User: The target is the bacterial toxin YoeB. Which part of it is the binding site for this nanobody?

Target sequence: MRDVRFRPTGWEDYLYWQTTNKQLAKKINRLISEIQRDPFTGIGKPEPLKGDLSGYWSRRIDDEHRLVYRADDKQVVIIKARYHY

Starting nanobody: EVQLVESGGGVVQPGGSLRLSCAASGFTLSEYTTYWYRQAAGIERELIASILTSGIIAYVKSVKGRFTISRDNSENTMYLQMNSLRAEDTGLYYCAKYAYPISGDVTFSPDLTLYWGQGTLVTVSS

Folding the sequences together gives this model.
């Protein structure tokens, strides 16, 4: 099982949802759990990002918000959990 | 030693106001995400408000517009101004701090590691 780490901005996005929208926070937790097991397939329409975010992936939280992350065999690193990239 | 000491609780009528304080020692408040939680009898503690290290403030829907969280860095003290109090606001109010400074990456755990104060009781009754 991969470890999960947050960059500071991603962590603040996560805490924002924990306070303001528990249902959305629960969906983010489910997305994280899915990413830990299989980073590149599953729920939320995982897709690779391009340009300055090359090497990162996104999954859909809702129409407005995306979970942006990278992953290898050991860890998942989340950089953003609010707004669109 | 890390300490959080809440004060300002008491008995108040519906529609009234109280201001809670959370005095911090052993750490600098602005370097950590800090929280207010509350706990009604027989219910789990619930997060109600937070100040992130960036200064972003967040509230749950049930208190937004009625409660104001703030911080005085010179006094190393966090506050919760509670207005338009209702019976359902009755409970034990805690301040809390995330265990680690947000100066680098944060290791995720499904359970946050928090340090807690002792709590201050707020009773809203007619």
């Amino acid at each position: 099982m991969r470890d999960v780490r947050f960059r500071p901005t991603g962590w603040e996005d996560y805490l924002y949802w924990q306070t303001t929208n528990k249902q959305l926070a629960k969906k983010i937790n489910r997305l994280i759990s899915e990413i830990q097991r299989d980073p590149f397939t599953g729920i939320g329409k995982p897709e690779p990002l391009k340009g300055d975010l090359s090497g990162y992936w996104s999954r859909r939280i809702d129409d407005e918000h995306r979970l942006v992350y990278r992953a290898d065999d050991k860890q998942v690193v989340i950089i953003k959990a609010r707004y669109h990239y | 030693e890390v300490q959080l000491v809440e004060s300002g609780g008491g008995v108040v009528q519906p529609g009234g106001s109280l201001r809670l304080s959370c005095a911090a020692s052993g750490f600098t408040l602005s370097e950590y995400t800090t929280y207010w939680y509350r706990q009604a009898a027989g219910i789990e503690r619930e997060l109600i408000a937070s100040i992130l290290t960036s200064g972003i403030i967040a509230y749950v829907k049930s208190v937004k517009g009625r409660f104001t969280i703030s911080r005085d860095n010179s006094e190393n003290t966090m506050y919760l101004q509670m207005n338009s109090l209702r019976a359902e606001d009755t409970g034990l109010y805690y301040c809390a701090k995330y265990a680690y400074p947000i100066s680098g990456d944060v290791t995720f755990s499904p359970d946050l590691t928090l340090y807690w104060g002792q709590g201050t009781l707020v009773t809203v009754s007619s």

Advisor: The site spans a target strand from Val4 to Phe6, the adjoining Arg7, and a helix from Pro8 to Thr20. It also includes helical Asn29 and Ile32, and Arg82 in a loop. Numbering is sequential along each chain, with no antibody scheme. All complexes here are computed models, so structures and binding outcomes are predictions rather than measurements.

User: The first mutant is T33V, in CDR1. The starting nanobody has no reliable placement on the target, so its Thr33 has no assignable contacts. Could T33V cost it some grip?

Advisor: No, the predicted grip tightens, and this mutant becomes the incumbent, the design to beat. Binder Val33 rests against target Leu15. Replacing a hydroxyl with a methyl group probably suits that nonpolar neighbour.

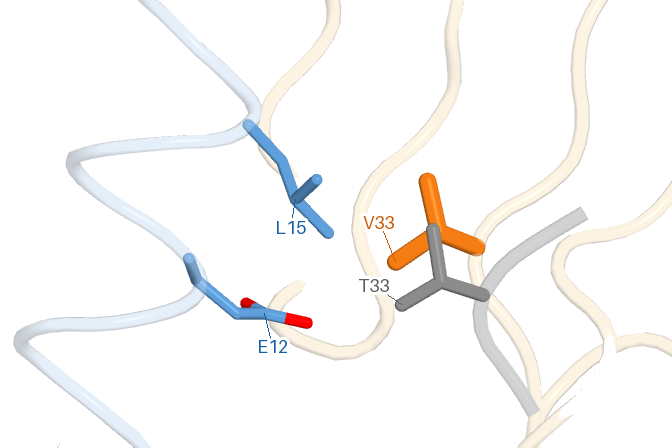
T33V beside target Glu12 and Leu15, with the old side chain gray, the new one orange and target residues blue. Dashes in these pictures mark polar contacts in a single prediction; the text counts only contacts that most of the models share.

User: In CDR3, Ile102 lies against target Pro8. I102S: keep or toss?

Advisor: Toss; predicted binding worsens. The mutant has no dependable pose, perhaps because small, polar serine cannot cover the proline ring as isoleucine does.

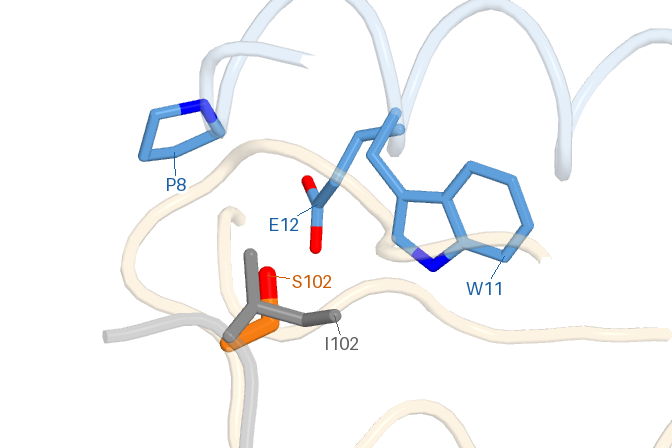
I102S laid onto the incumbent's pose, with target Pro8, Trp11 and Glu12.

User: Binder Leu52 contacts target Glu12, while binder Tyr98 packs against and hydrogen-bonds to target Trp11. Will L52E with Y98F let the binder engage more strongly?

Advisor: No, far less strongly in the prediction, with no convincing complex. Glutamate may repel target Glu12, and phenylalanine lacks tyrosine's hydrogen-bonding hydroxyl. Either or both could be responsible.

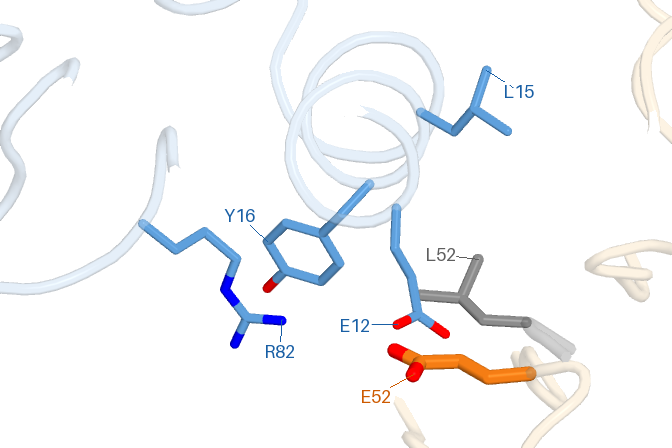
L52E with target Glu12, Leu15, Tyr16 and Arg82.

User: Binder Gly104 grazes target Phe6 and Pro8. Binder Phe108 makes a backbone hydrogen bond with target Val4 and nestles among Val4, Phe6, Trp11, Tyr14 and Ile32. Does G104Y with F108V give better affinity than the incumbent has?

Advisor: No, much poorer predicted affinity, and no trustworthy pose. Valine probably underfills that hydrophobic patch, while replacing glycine may crowd or strain the loop.

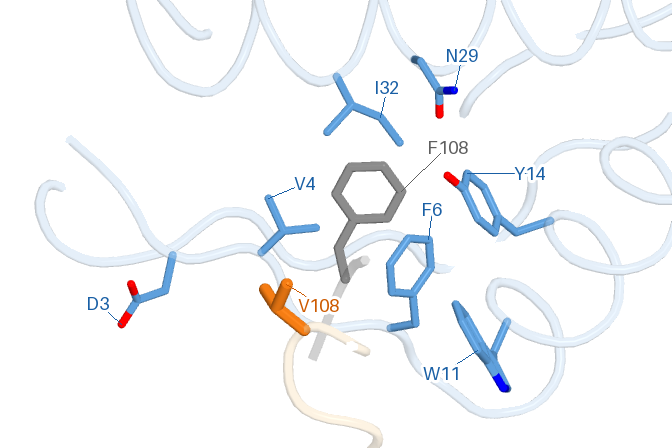
F108V among target Val4, Phe6, Trp11, Tyr14 and Ile32.

User: Binder Ser54 hydrogen-bonds to target Glu12 through backbone and side chain, and binder Thr107 skims target Val4 and Arg5. Briefly: S54N plus T107Q, and binding?

Advisor: Essentially no predicted effect, so the incumbent stays. Asn54 only brushes target Glu12, and Gln107 lightly touches target Asp3, Val4 and Arg5. The serine's hydrogen bonds appear dispensable.

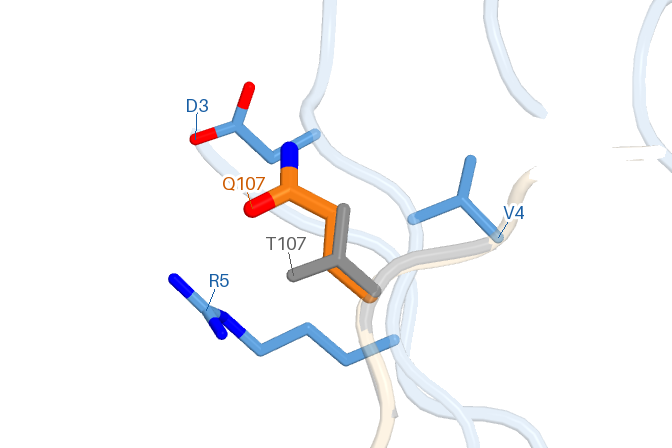
T107Q beside target Asp3, Val4 and Arg5.

User: Binder Val33 meets target Leu15, and binder Ile56 meets target Tyr16. Could V33K with I56L cost some grip?

Advisor: Yes, the modelled grip loosens greatly, leaving no reliable placement. Putting a long, charged lysine beside target Leu15 is a plausible cause, though the altered branching at binder position 56 may contribute.

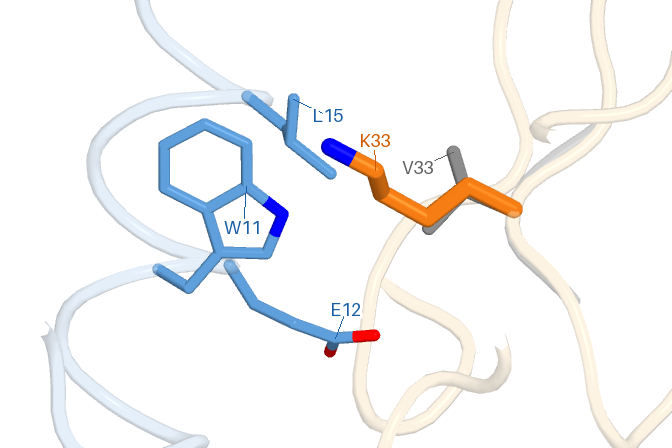
V33K laid onto the incumbent's pose, with target Trp11, Glu12 and Leu15.

User: Binder Thr107 skims target Val4 and Arg5, and binder Pro110 just reaches target Tyr14, Gln18 and Asn29. T107K with P110L: keep or toss?

Advisor: Keep; predicted binding improves, and both join T33V in the incumbent. Lys107 has the same glancing contacts as threonine, while Leu110 settles against target Asn29. That packing, or release from proline's backbone constraint, may help, but neither substitution is tested alone.

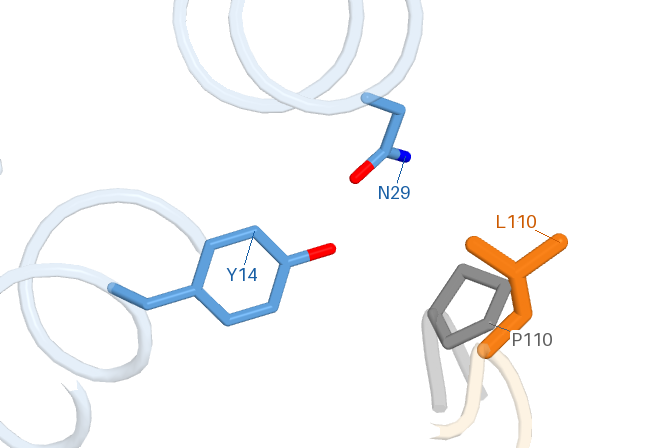
P110L beside target Tyr14 and Asn29.

User: In CDR2, Leu52 now contacts target Glu12 and Tyr16, and Ile56 meets that same tyrosine. Will L52F with I56W let the binder engage more strongly?

Advisor: Yes, far more strongly by prediction, and both enter the incumbent. Phe52 retains leucine's partners, while Trp56 spans target Tyr16 and Arg82. Broad aromatic faces probably suit the tyrosine ring and arginine's flat guanidinium group.

Contacts also shift elsewhere. Binder Val33 moves from target Leu15 to Glu12, binder Tyr98 picks up Leu15, and binder Tyr35 gains target Thr19. Hydrogen bonds from binder Ser50 to Thr19 and from the binder's Ser54 backbone to Glu12 disappear.

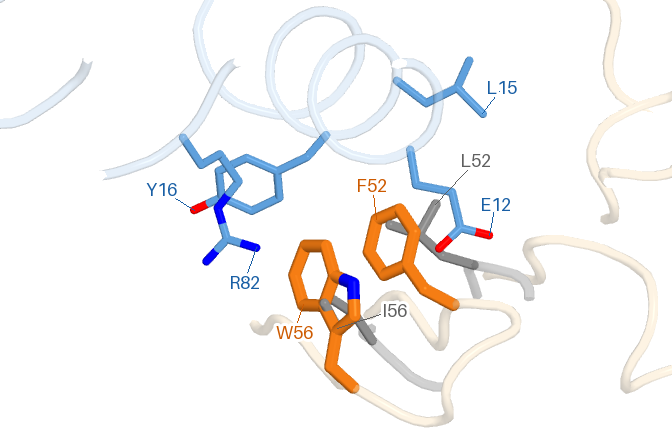
L52F and I56W with target Glu12, Leu15, Tyr16 and Arg82.

User: Binder Ala58 contacts target Tyr16. Binder Asp105 lies along target Arg5, Phe6 and Arg7, forming salt bridges with both arginines. Does A58L with D105Q give better affinity than the incumbent has?

Advisor: No, poorer computed affinity. Leu58 still meets target Tyr16, but Gln105 only grazes target Arg5, Phe6, Arg70 and Val77. Losing the negative charge beside the arginines is the likeliest explanation, although A58L is not ruled out.

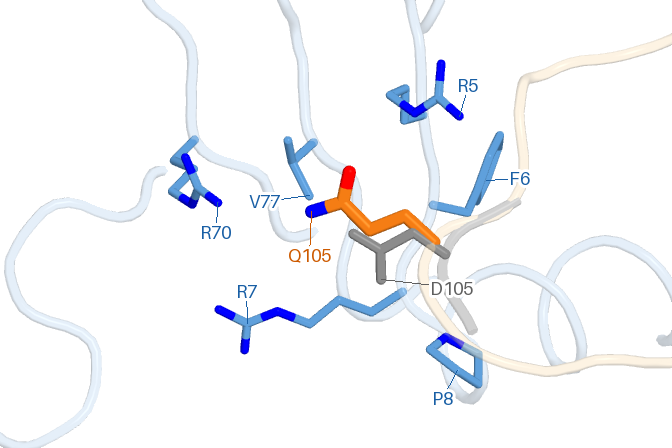
D105Q with target Arg5, Phe6, Arg7, Arg70 and Val77.

User: Binder Ser109 brushes target Trp11 and Tyr14, while binder Leu112 sits against target Trp11 and Gln18. Briefly: S109F plus L112Y, and binding?

Advisor: The pair impairs predicted binding severely, and no credible pose emerges. Both side chains grow, so the space around target Trp11 may be too tight for one or both rings.

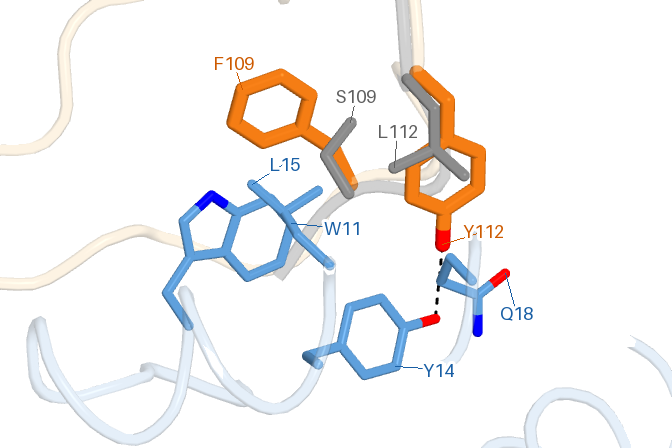
S109F and L112Y with target Trp11, Tyr14, Leu15 and Gln18.

User: Binder Phe52 rests on target Glu12 and Tyr16. Could the reversion F52L cost some grip?

Advisor: Yes, the predicted grip loosens sharply, and the placement becomes uncertain. This single substitution shows that Phe52 matters in the incumbent. Leucine does support a pose in designs with Ile56, so the ring may be especially useful alongside the binder's Trp56.

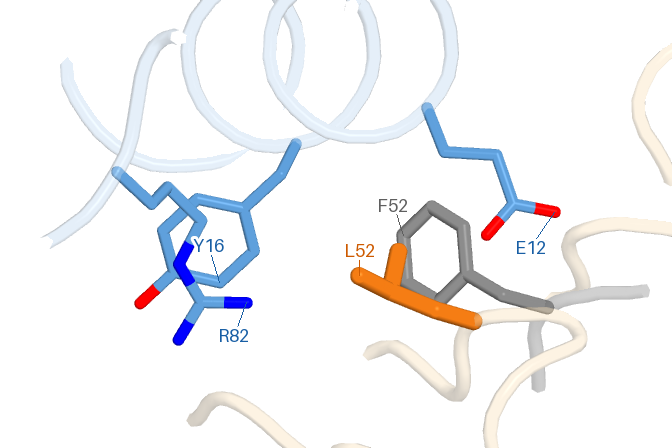
F52L with target Glu12, Tyr16 and Arg82.

User: Binder Val106 and Phe108 form backbone hydrogen bonds with target Phe6 and Val4, respectively. The valine also contacts target Trp11, and Phe108 contacts target Val4, Phe6, Tyr14 and Ile32. V106G with F108L: keep or toss?

Advisor: Toss; modelled binding worsens greatly, with no dependable complex. Flexible glycine may destabilize the strand-like pairing and gives up side-chain packing, while leucine may fill the hydrophobic patch less well. Their effects cannot be separated here.

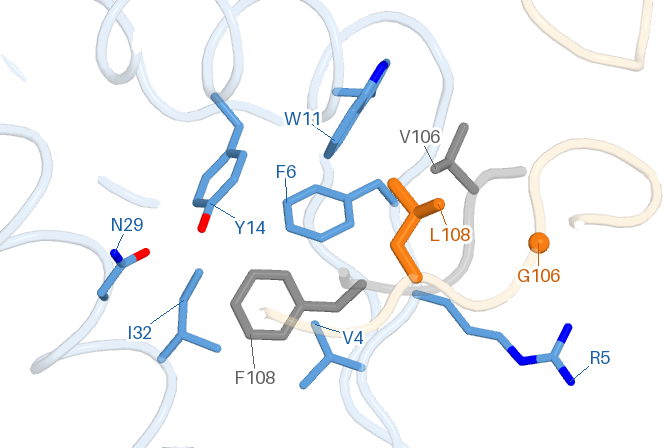
V106G and F108L with target Val4, Phe6, Trp11, Tyr14 and Ile32.

User: Back to binder Phe52, against target Glu12 and Tyr16. Will F52R let the binder engage more strongly?

Advisor: No, less strongly in the model. Arg52 contacts target Glu12 and Asp13, forming a salt bridge with the latter, but sits near the target's positive Arg82. Binder Leu47, Thr53 and Trp56 lose their packing against target Thr19, Glu12 and Tyr16, respectively. Repulsion and lost packing probably outweigh the new bridge.

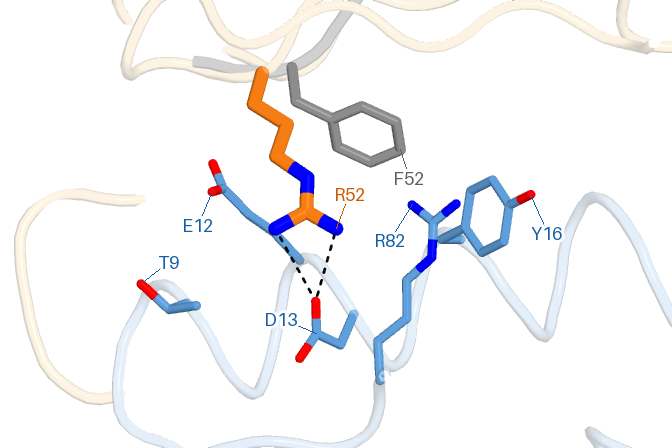
F52R with target Glu12, Asp13, Tyr16 and Arg82.

User: Binder Trp56 covers target Tyr16 and Arg82, whereas binder Asp111 has no consistent target contact. Does W56L with D111N give better affinity than the incumbent has?

Advisor: No, far poorer expected affinity. Leu56 keeps target Tyr16 but loses Arg82, and Asn111 likewise has no steady partner. Binder Val33 and Phe52 gain target Leu15, binder Ala58 replaces Tyr35 against target Thr19, and binder Val33 and Thr53 stop packing against target Glu12. Losing the large ring seems the main cause, though D111N could act indirectly.

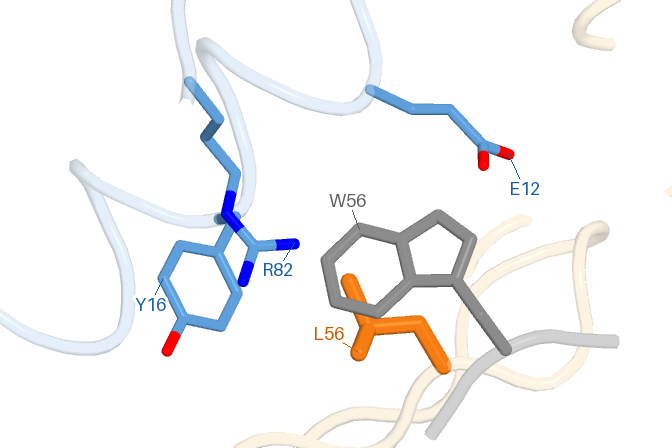
W56L with target Glu12, Tyr16 and Arg82.

User: In the incumbent, Leu110 now only brushes target Tyr14 and Asn29. Briefly: L110Y and binding?

Advisor: No appreciable predicted effect, so leucine stays. Tyr110 lies against target Asn29, binder Phe108 gains target Trp11, and binder Asp105 loses its packing with target Phe6. The position seems to accommodate either side chain.

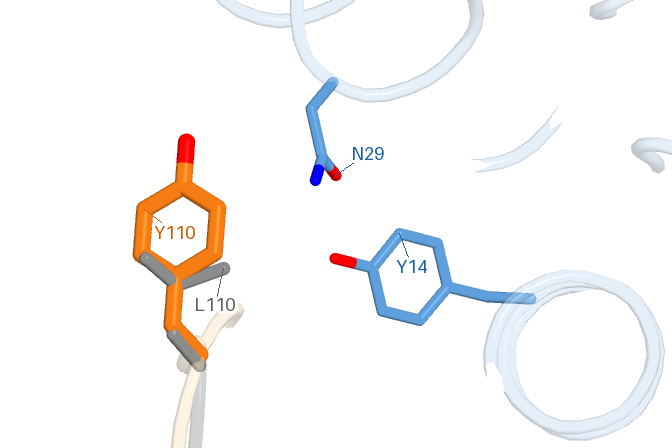
L110Y beside target Tyr14 and Asn29.

User: Binder Thr53 packs against target Glu12 and hydrogen-bonds to it through backbone and side chain. Binder Trp56 spans target Tyr16 and Arg82. Could T53N with W56D cost some grip?

Advisor: Yes, the computed grip loosens greatly. Asn53 keeps only the backbone bond, and Asp56 trades the ring's packing for a salt bridge with target Arg82. Binder Ser54 gains a hydrogen bond to target Glu12, but binder Val33 and Ile102 lose their packing there, and binder Asp105 loses its bridge to target Arg7. A charge pair seems a poor replacement for broad packing, though T53N may share the blame.

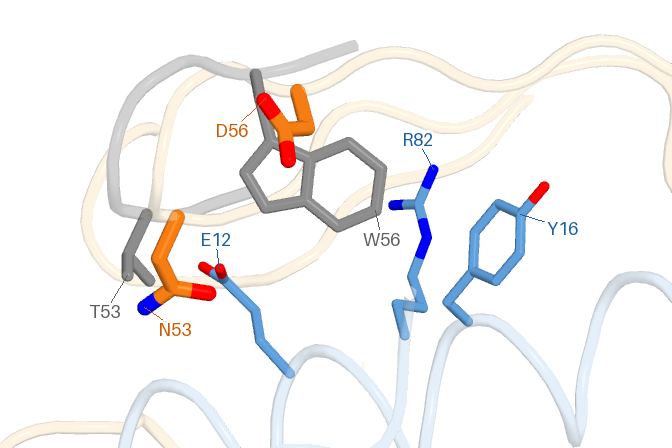
T53N and W56D with target Glu12, Tyr16 and Arg82.

User: Which design comes out best overall?

Advisor: The incumbent carrying T33V, L52F, I56W, T107K and P110L. It is predicted to bind far better than the starting nanobody, with a confidently modelled interface.

Final sequence: EVQLVESGGGVVQPGGSLRLSCAASGFTLSEYVTYWYRQAAGIERELIASIFTSGWIAYVKSVKGRFTISRDNSENTMYLQMNSLRAEDTGLYYCAKYAYPISGDVKFSLDLTLYWGQGTLVTVSS

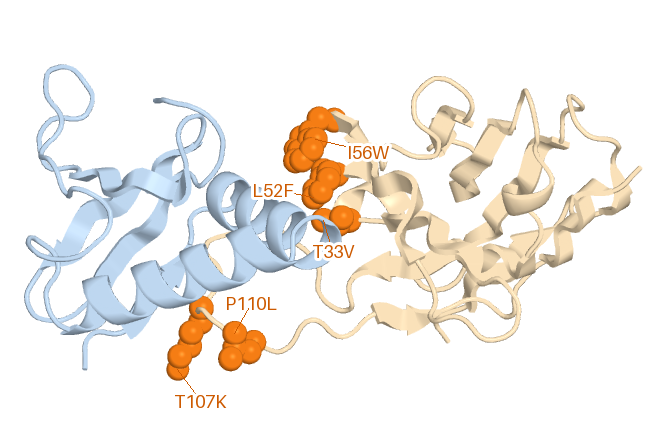
The whole final complex, with the target pale blue, the binder pale orange and side chains that differ from the start as orange spheres.

User: What does this target want from a binder?

Advisor: The predictions favor aromatic CDR2 side chains against the target helix: Phe52 on target Glu12 and Tyr16, and Trp56 across target Tyr16 and Arg82. Nonpolar Val33 and Ile102 also meet that helix. Single substitutions support binder positions 33, 52 and 102, while the other preferences rest on paired changes.

Along the target strand, the models favor backbone pairing through binder Val106 and Phe108, with the latter's ring in the hydrophobic patch, and an acidic Asp105 facing target Arg5 and Arg7. They also favor retaining binder Thr53 for hydrogen bonds to target Glu12, and binder Tyr98 and Leu112 around target Trp11. Binder positions 54, 107 and 110 appear more tolerant.

The predictions argue against the charged replacements tried at binder positions 33, 52 and 56, smaller side chains at 102, 106 and 108, neutralizing 105, and extra bulk near target Trp11. Above all, they favor preserving close aromatic packing, even where giving it up would add a salt bridge.